# Editing a nanobody against a putative Fis-like DNA-binding protein

The target is a putative Fis-like DNA-binding protein from Gammaproteobacteria.

Target sequence: MTLDASHHQGILDHYVAHEAGREPLRDCVREAVEHYFAQMSDHDISGLYQMVISETEQPLLETVMLQTRGNQSKAAQILGISRSTLRKKLAQYDLD

Starting nanobody, numbered sequentially along the chain: EVQLVESGGGLVQAGGSLRLSCVASGITLGKKYLAWYRQPPGNERDWVATIIGGSTLYADSVKGRFTVSRDNAKNTLYLQMNSLEPEDTATYYCWDKKYDIWGQGTLVTVSS

Modelled complex:
Amino acid sequence: MTLDASHHQGILDHYVAHEAGREPLRDCVREAVEHYFAQMSDHDISGLYQMVISETEQPLLETVMLQTRGNQSKAAQILGISRSTLRKKLAQYDLD
Amino acid sequence: EVQLVESGGGLVQAGGSLRLSCVASGITLGKKYLAWYRQPPGNERDWVATIIGGSTLYADSVKGRFTVSRDNAKNTLYLQMNSLEPEDTATYYCWDKKYDIWGQGTLVTVSS
Repeated sequence: MTLDASHHQGILDHYVAHEAGREPLRDCVREAVEHYFAQMSDHDISGLYQMVISETEQPLLETVMLQTRGNQSKAAQILGISRSTLRKKLAQYDLD
Repeated sequence: EVQLVESGGGLVQAGGSLRLSCVASGITLGKKYLAWYRQPPGNERDWVATIIGGSTLYADSVKGRFTVSRDNAKNTLYLQMNSLEPEDTATYYCWDKKYDIWGQGTLVTVSS
């Protein structure tokens, strides 16, 4: 099944907001970042971008790898990235 | 050298529980893509469960009864098997995707 970017976004918004207490992905990220700032009384903040990206990207990679039964070529196709990029990201997170 | 060694198999009554262990040496299991498979007597090897990072997936036949986990301090992958049925009788193998290596297997026999 081939889906374009706007179709994928519509599915994600619908699915995430389907259950009681579930939020669109962008709201989950906003809340997490707001909570992070609320916990920091003296904001010597560094690395927030990488922290947020890794917290989102890692479970995405894990889930697609599970759904493709470890097939990296199929996982890369679903993610819309090259196989070499996927291999690099998996190694980055020690998932390879 | 790299080895996976399964243990914890044995004879158990239907409805019982077992916990299988797969101890790795020569590699660190970490967050890697690891799986349990099983081979019933006279049949092909069937997928049971997979873990990668903090995410897991199970075959429909074992969902709700089996739980895969890992303990990095012991470099060990576990399969907790509850509510065992005679159909779960098989040799169970752990598999490391990166190195494409299997353990020797551990036999589970579930009697009625």

Nothing here is measured in a lab: the structures and all effects on binding are a model's predictions.

## Step 1: glutamate in place of Leu57

The binder's Leu57, in CDR2, rests against the target's Leu66. What happens when this hydrophobic side chain becomes acidic?

Result: The prediction is about level, and the starting sequence remains the working design. Glu57 still meets Leu66, probably through the nonpolar stem of its side chain.

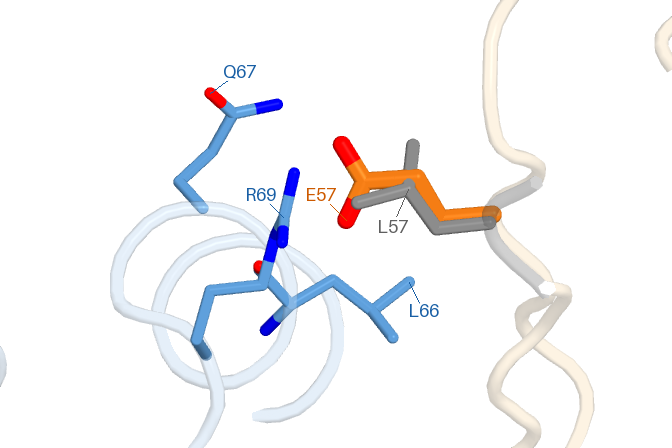
Glutamate (orange) in place of Leu57 (gray), with the target's Leu66, Gln67 and Arg69 in blue. In every panel, a dashed line is a polar contact in that particular model; some don't hold up in repeat predictions, and the text doesn't count them.

## Step 2: methionine in place of Lys98

Lys98, in the binder's CDR3, lies against the target's Asp96. How does an uncharged side chain of similar length fare?

Result: It comes out behind in the prediction. Met98 only grazes Asp96, and the binder's Lys32 and Tyr33 lose contacts too. A positive charge probably suits this acidic neighbor better.

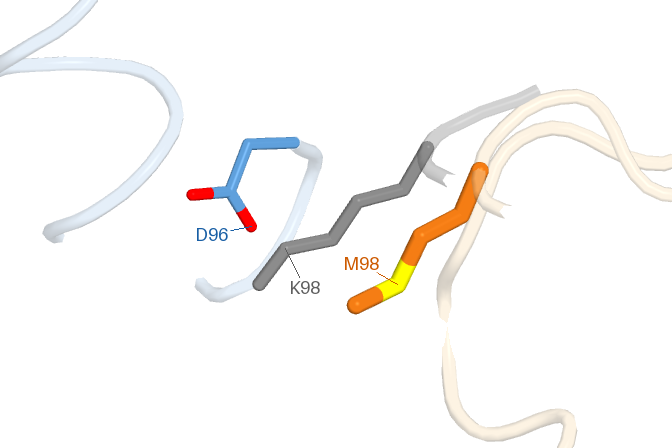
Methionine in place of Lys98, with the target's Asp96.

## Step 3: asparagine in place of Gly53

Gly53, in CDR2, sits at the edge of contact with the target's Glu62 and Leu95. What does a polar side chain do here?

Result: The variant falls far behind in the prediction. The model finds no reliable placement for the binder, so contacts cannot explain the loss. The loop may need glycine's unusual backbone freedom.

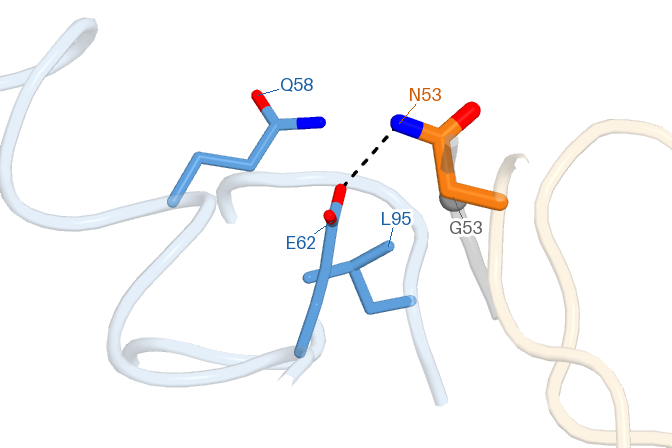
Asparagine in place of Gly53, with the target's Gln58, Glu62 and Leu95.

## Step 4: arginine in place of Gly54, glutamate in place of Leu57, asparagine in place of Tyr99

The binder's Gly54 hydrogen-bonds through its backbone to the target's Glu62, Leu57 meets the target's Leu66, and Tyr99 in CDR3 has no consistent partner. What comes of changing all three?

Result: The trio comes out ahead in the prediction and becomes the working design. The edited positions keep their contact pattern. Elsewhere, the binder's Lys31 gains a hydrogen bond to the target's Gln58, while Lys32 loses one to the target's Asp96 backbone. Glu57 alone is neutral in step 1, and no single edit can be credited.

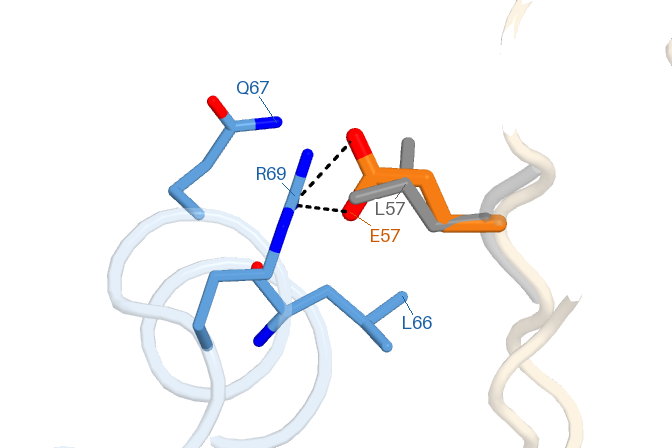
Glutamate in place of Leu57, with the target's Leu66, Gln67 and Arg69.

## Step 5: alanine in place of Arg54

The binder's new Arg54 reaches the target's Glu62 through a backbone hydrogen bond. Does its long, charged side chain matter?

Result: Alanine roughly ties in the prediction, so Arg54 stays. The backbone bond survives, and the tie suggests that step 4's gain does not depend on arginine's charge.

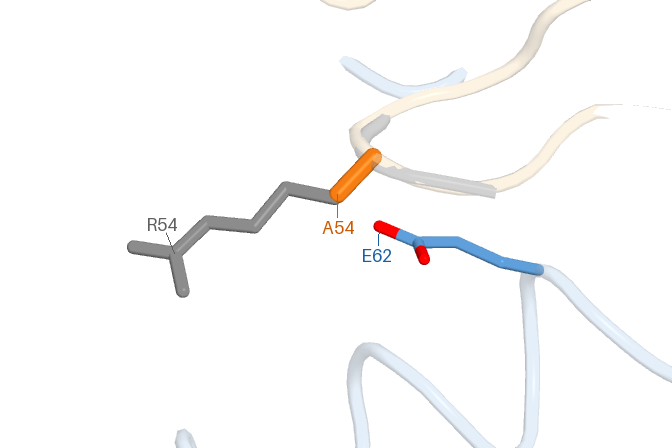
Alanine in place of Arg54, with the target's Glu62.

## Step 6: lysine in place of Thr50, histidine in place of Ser55, lysine in place of Thr56

In CDR2, Thr50 leans on the target's Leu66, Thr56 skims it, and Ser55 hydrogen-bonds to the target's Glu62. How do larger side chains fare?

Result: They come out far behind in the prediction, with no dependable bound arrangement. Crowding, charge beside hydrophobic Leu66 or loss of the serine hydroxyl could each contribute.

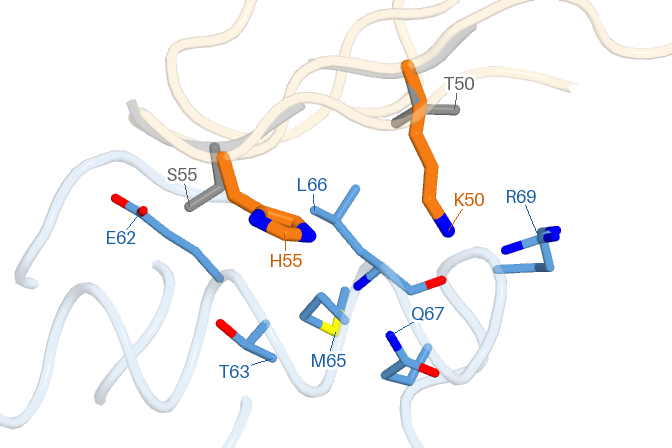
Lysine in place of Thr50 and histidine in place of Ser55, overlaid on the earlier pose, with target residues including Glu62 and Leu66.

## Step 7: methionine in place of Glu57

The binder's Glu57 lies against the target's Leu66. What changes with a flexible, nonpolar side chain?

Result: The prediction hardly moves, and Glu57 is kept. Met57 touches the target's Gln67 as well as Leu66. Leucine, glutamate and methionine all seem to supply enough nonpolar surface here.

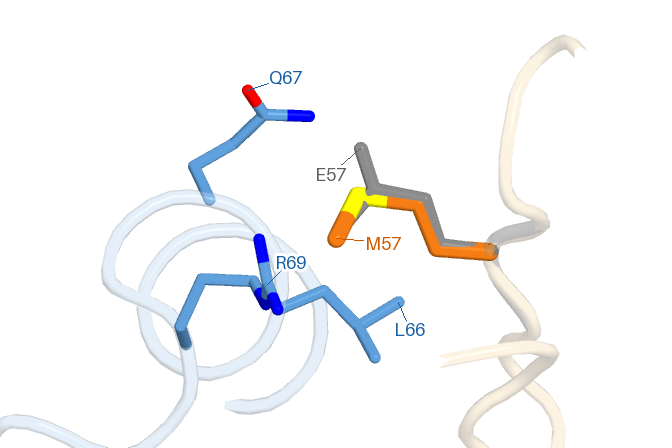
Methionine in place of Glu57, the old binder overlaid on the new pose, with the target's Leu66, Gln67 and Arg69.

## Step 8: tryptophan in place of Ile52

Ile52, in CDR2, nestles among the target's Glu62, Met65, Leu66 and Leu95. How does this patch respond to a large aromatic ring?

Result: Tryptophan lands far behind in the prediction, and the binder's position becomes uncertain. Isoleucine probably fills a hollow between helix and loop that is too tight for the double ring.

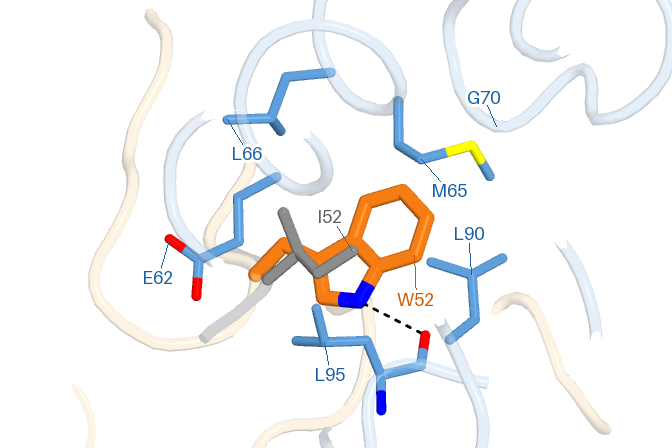
Tryptophan in place of Ile52, with target residues including Glu62, Met65, Leu66 and Leu95.

## Step 9: arginine in place of Tyr33

Tyr33, in CDR1, contacts the target's Met65 and Gly70 and hydrogen-bonds to the target's backbone at Arg69 and Gly70. What does arginine do in this spot?

Result: It puts the design far behind in the prediction. Arg33 merely brushes the target's Arg69, Gly70 and Leu95, and the binder's Lys31, Lys32 and Trp47 lose contacts. Arginine likely matches the ring's shape poorly, and Arg69 may repel it.

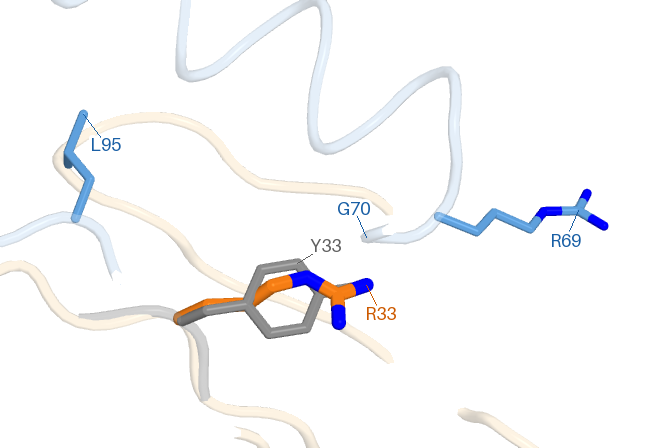
Arginine in place of Tyr33, the old binder overlaid on the new pose, with the target's Arg69, Gly70 and Leu95.

## Step 10: histidine in place of Lys32, leucine in place of Ile52, aspartate in place of Gly53

Lys32, in CDR1, forms salt bridges with the target's Asp94 and Asp96. The binder's Ile52 occupies the hydrophobic patch, and Gly53 grazes the target's Glu62 and Leu95. How does this combination fare?

Result: It comes out far behind in the prediction. Leu52 keeps isoleucine's partners, but His32 loses the salt bridges and Asp53 brings negative charge close to Glu62. The binder's Arg54 also loses its backbone bond. The charge changes are plausible causes, though neither is isolated.

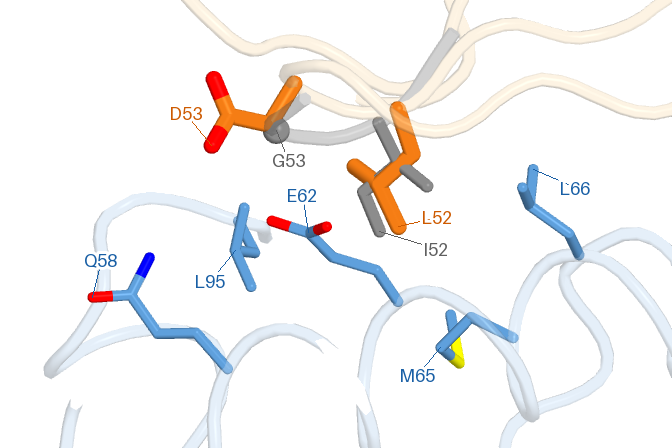
Leucine in place of Ile52 and aspartate in place of Gly53, with the target's Gln58, Glu62, Met65, Leu66 and Leu95.

## Step 11: glutamate in place of Lys98

In the working design, Lys98 forms a salt bridge with the target's Asp96. What follows from reversing its charge?

Result: The reversal comes out behind in the prediction. Glu98 has no lasting contact, and the binder's Lys32 loses its salt bridges too. Together with step 2, this suggests a preference for positive charge at position 98.

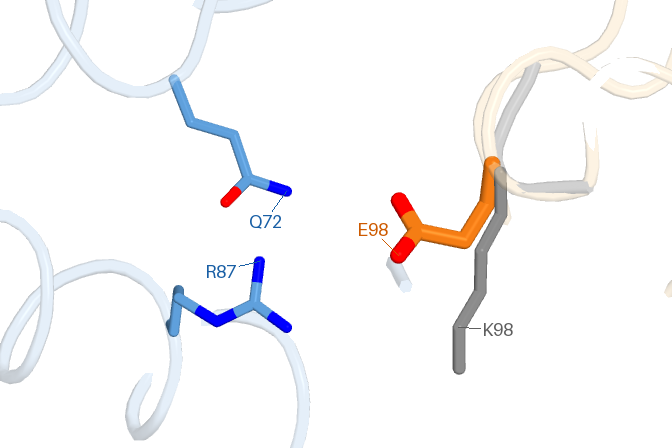
Glutamate in place of Lys98, the old binder overlaid on the new pose, with the target's Gln72 and Arg87.

## Step 12: serine in place of Lys32, glutamate in place of Ser55, valine in place of Lys98

These binder lysines pair with the target's acidic tail, while Ser55 hydrogen-bonds to the target's Glu62. What is the effect of redistributing charge?

Result: In the prediction this variant trails far behind, without a trustworthy pose. Removing both lysines and adding an acid near Glu62 probably spoils the charge match, but each edit's share is unknown.

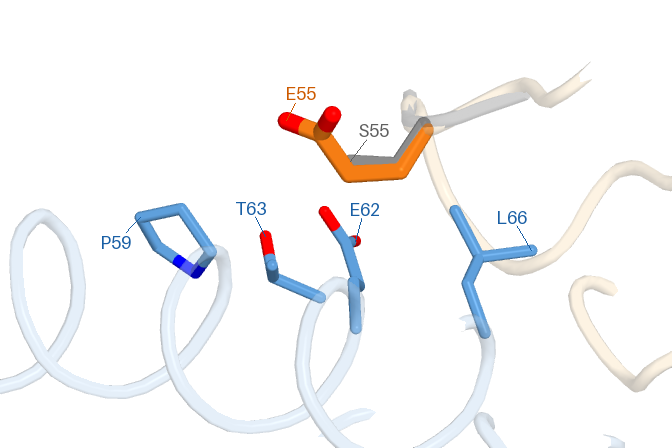
Glutamate in place of Ser55, with the target's Pro59, Glu62, Thr63 and Leu66.

## Step 13: serine in place of Arg54, leucine in place of Ser55, aspartate in place of Thr56

The binder's Arg54 and Ser55 both hydrogen-bond to the target's Glu62, and Thr56 lightly touches the target's Leu66. How does rewriting this stretch turn out?

Result: The rewrite comes out behind in the prediction. Ser54 adds a hydrogen bond to Glu62, while Leu55 lies against the target's Glu62, Thr63 and Leu66 without serine's bond. Asp56 stays peripheral. Losing the hydroxyl at position 55 may outweigh the added contacts, although the edits cannot be separated.

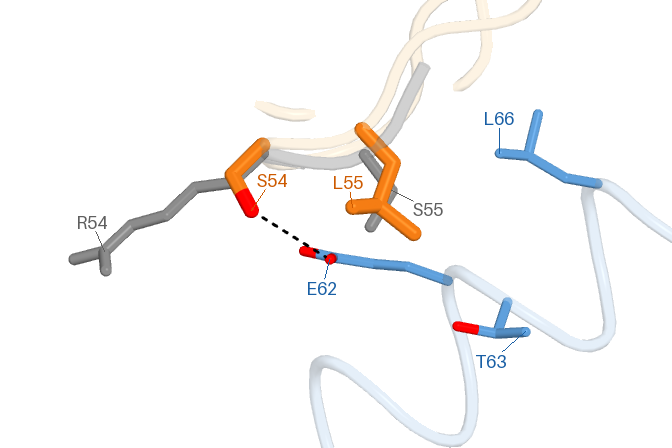
Leucine in place of Ser55 and serine in place of Arg54, with the target's Glu62, Thr63 and Leu66.

## Step 14: glutamate in place of Thr56

The binder's Thr56 just reaches the target's Leu66. What does an acid do here on its own?

Result: The two designs finish about even in the prediction, so Thr56 remains. Glu56 is just as marginal to the interface, which hints that the acid in step 13 is not that variant's main problem.

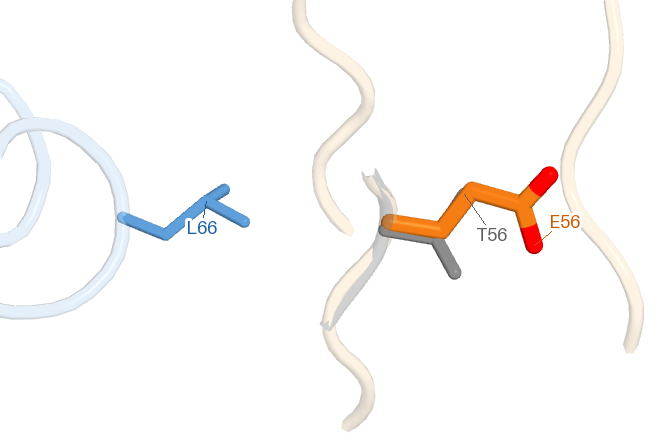
Glutamate in place of Thr56, with the target's Leu66.

## Step 15: alanine in place of Gly53

The binder's Gly53 makes only glancing contact with the target's Glu62 and Leu95. What difference does a methyl group make?

Result: Alanine comes out far behind in the prediction. It presses against Glu62, and the binder's Arg54 loses its backbone bond to that residue. Even a tiny side chain seems to disturb how this turn meets the helix.

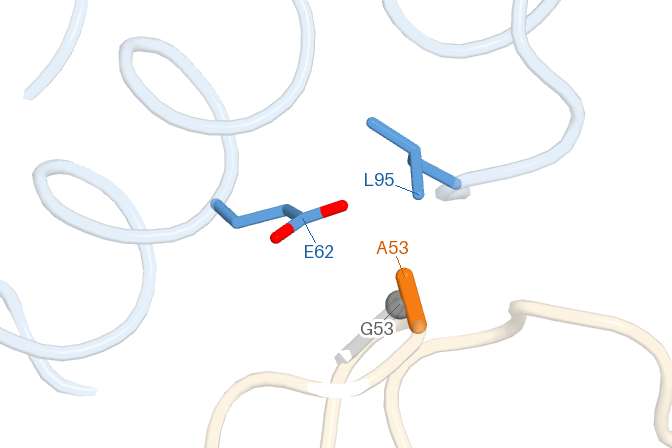
Alanine in place of Gly53, the old binder overlaid on the new pose, with the target's Glu62 and Leu95.

## Step 16: serine in place of Thr50

The binder's Thr50 sits against the target's Leu66. What happens when it keeps its hydroxyl and sheds its methyl group?

Result: Serine comes out ahead in the prediction and joins the working design. Ser50 scarcely reaches Leu66, but the binder's Tyr33 now does, and Glu57 gains a hydrogen bond to the target's Gln67. The smaller residue may let the binder settle differently on the helix. There are losses too: hydrogen bonds from the binder's Lys31, and Lys32's salt bridge to the target's Asp94.

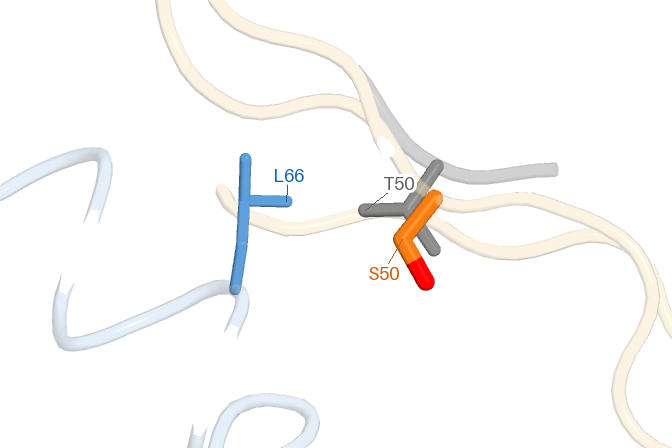
Serine in place of Thr50, with the target's Leu66.

## Step 17: isoleucine in place of Thr56

In the new working design, Thr56 still skims the target's Leu66. Does a hydrophobic side chain change anything?

Result: The prediction is essentially unchanged, and Thr56 stays. Isoleucine also only grazes Leu66, so this position probably lies too far out for its chemistry to matter much.

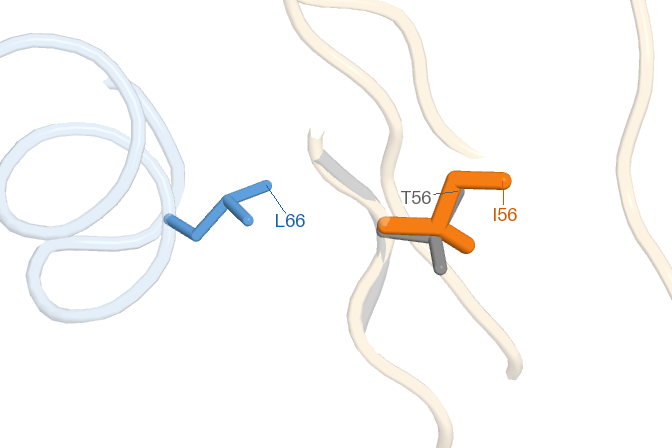
Isoleucine in place of Thr56, with the target's Leu66.

## Step 18: tryptophan in place of Tyr33

The binder's Tyr33 now rests on the target's Leu66, Arg69 and Gly70. How does a broader ring compare?

Result: It ends up far behind in the prediction. Trp33 keeps those partners and adds the target's Met65, but the binder's Lys32, Glu57 and Lys97 lose contacts, while Lys31 and Lys98 gain some. This mixed picture does not fully explain the drop; tyrosine's particular shape may suit the site better.

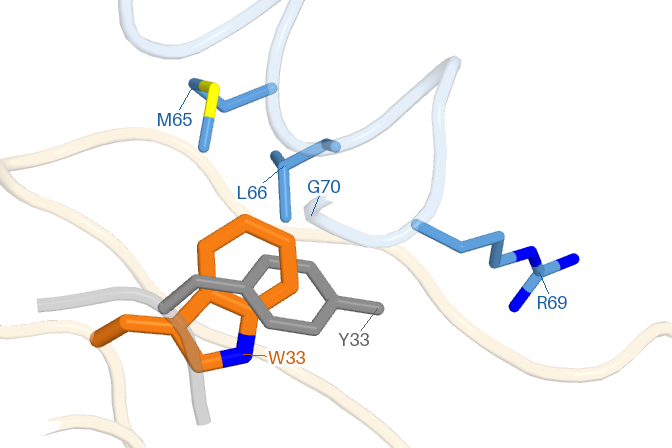
Tryptophan in place of Tyr33, with the target's Met65, Leu66, Arg69 and Gly70.

## Step 19: arginine in place of Gly53

The binder's Gly53 lies just within reach of the target's Leu95 and acidic Glu62. What does a positive side chain do here?

Result: Arginine comes out behind in the prediction, so glycine stays. Arg53 contacts the target's Gln58, Glu62 and Leu95, but the binder's Arg54 again loses its backbone bond. The added contacts may partly offset a disturbed turn.

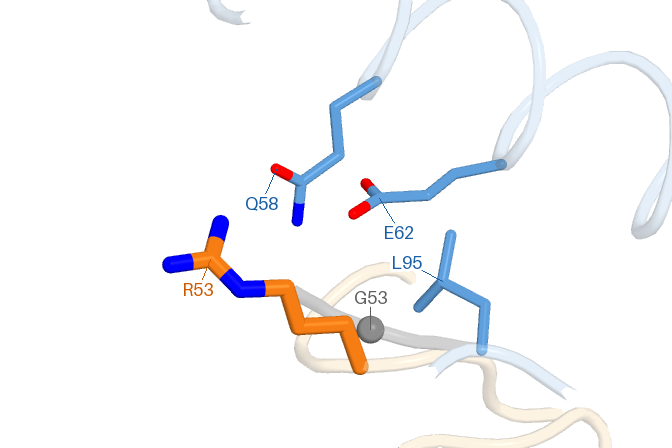
Arginine in place of Gly53, with the target's Gln58, Glu62 and Leu95.

## The final design

The best design is the one from step 16: EVQLVESGGGLVQAGGSLRLSCVASGITLGKKYLAWYRQPPGNERDWVASIIGRSTEYADSVKGRFTVSRDNAKNTLYLQMNSLEPEDTATYYCWDKKNDIWGQGTLVTVSS

It carries serine in place of Thr50, arginine in place of Gly54, glutamate in place of Leu57 and asparagine in place of Tyr99. It comes out far ahead of the start in the prediction, with a confidently modelled interface.

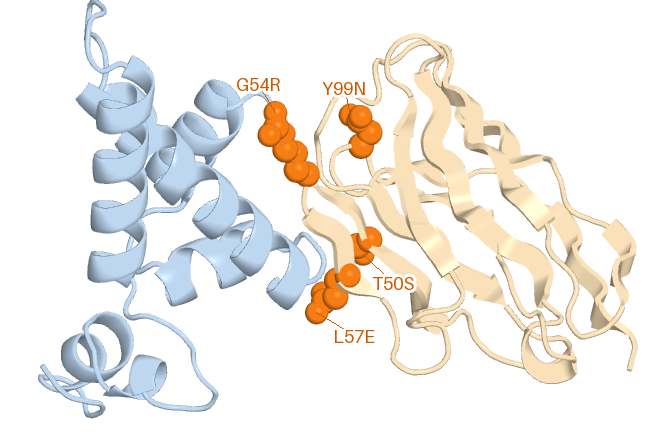
The final complex, with the target in pale blue, the binder in pale orange and the side chains that differ from the start as orange spheres.

## What this target wants from a binder

The predictions favor a close fit against the target's helix at Glu62, Met65 and Leu66 and the loop that follows. On the binder, that means tyrosine at position 33, an aliphatic side chain like isoleucine at 52, and serine over threonine at 50. The binder's Trp47 and Lys97 also contact the target's Arg69, though neither is tested.

At the target's Glu62, they favor a binder turn with glycine at 53, a backbone hydrogen bond from 54 and, less certainly, a serine hydroxyl at 55. Facing the target's Asp94 and Asp96, they favor lysine at 98 and probably at 32, which is only edited in combination. Binder positions 56 and 57, and the side chain at 54, allow more variety.

The edits to avoid, by these predictions, are replacing Gly53, putting tryptophan at 33 or 52 or arginine at 33, and removing positive charge opposite the acidic tail. Extra contacts seem to help little when they unsettle the existing fit.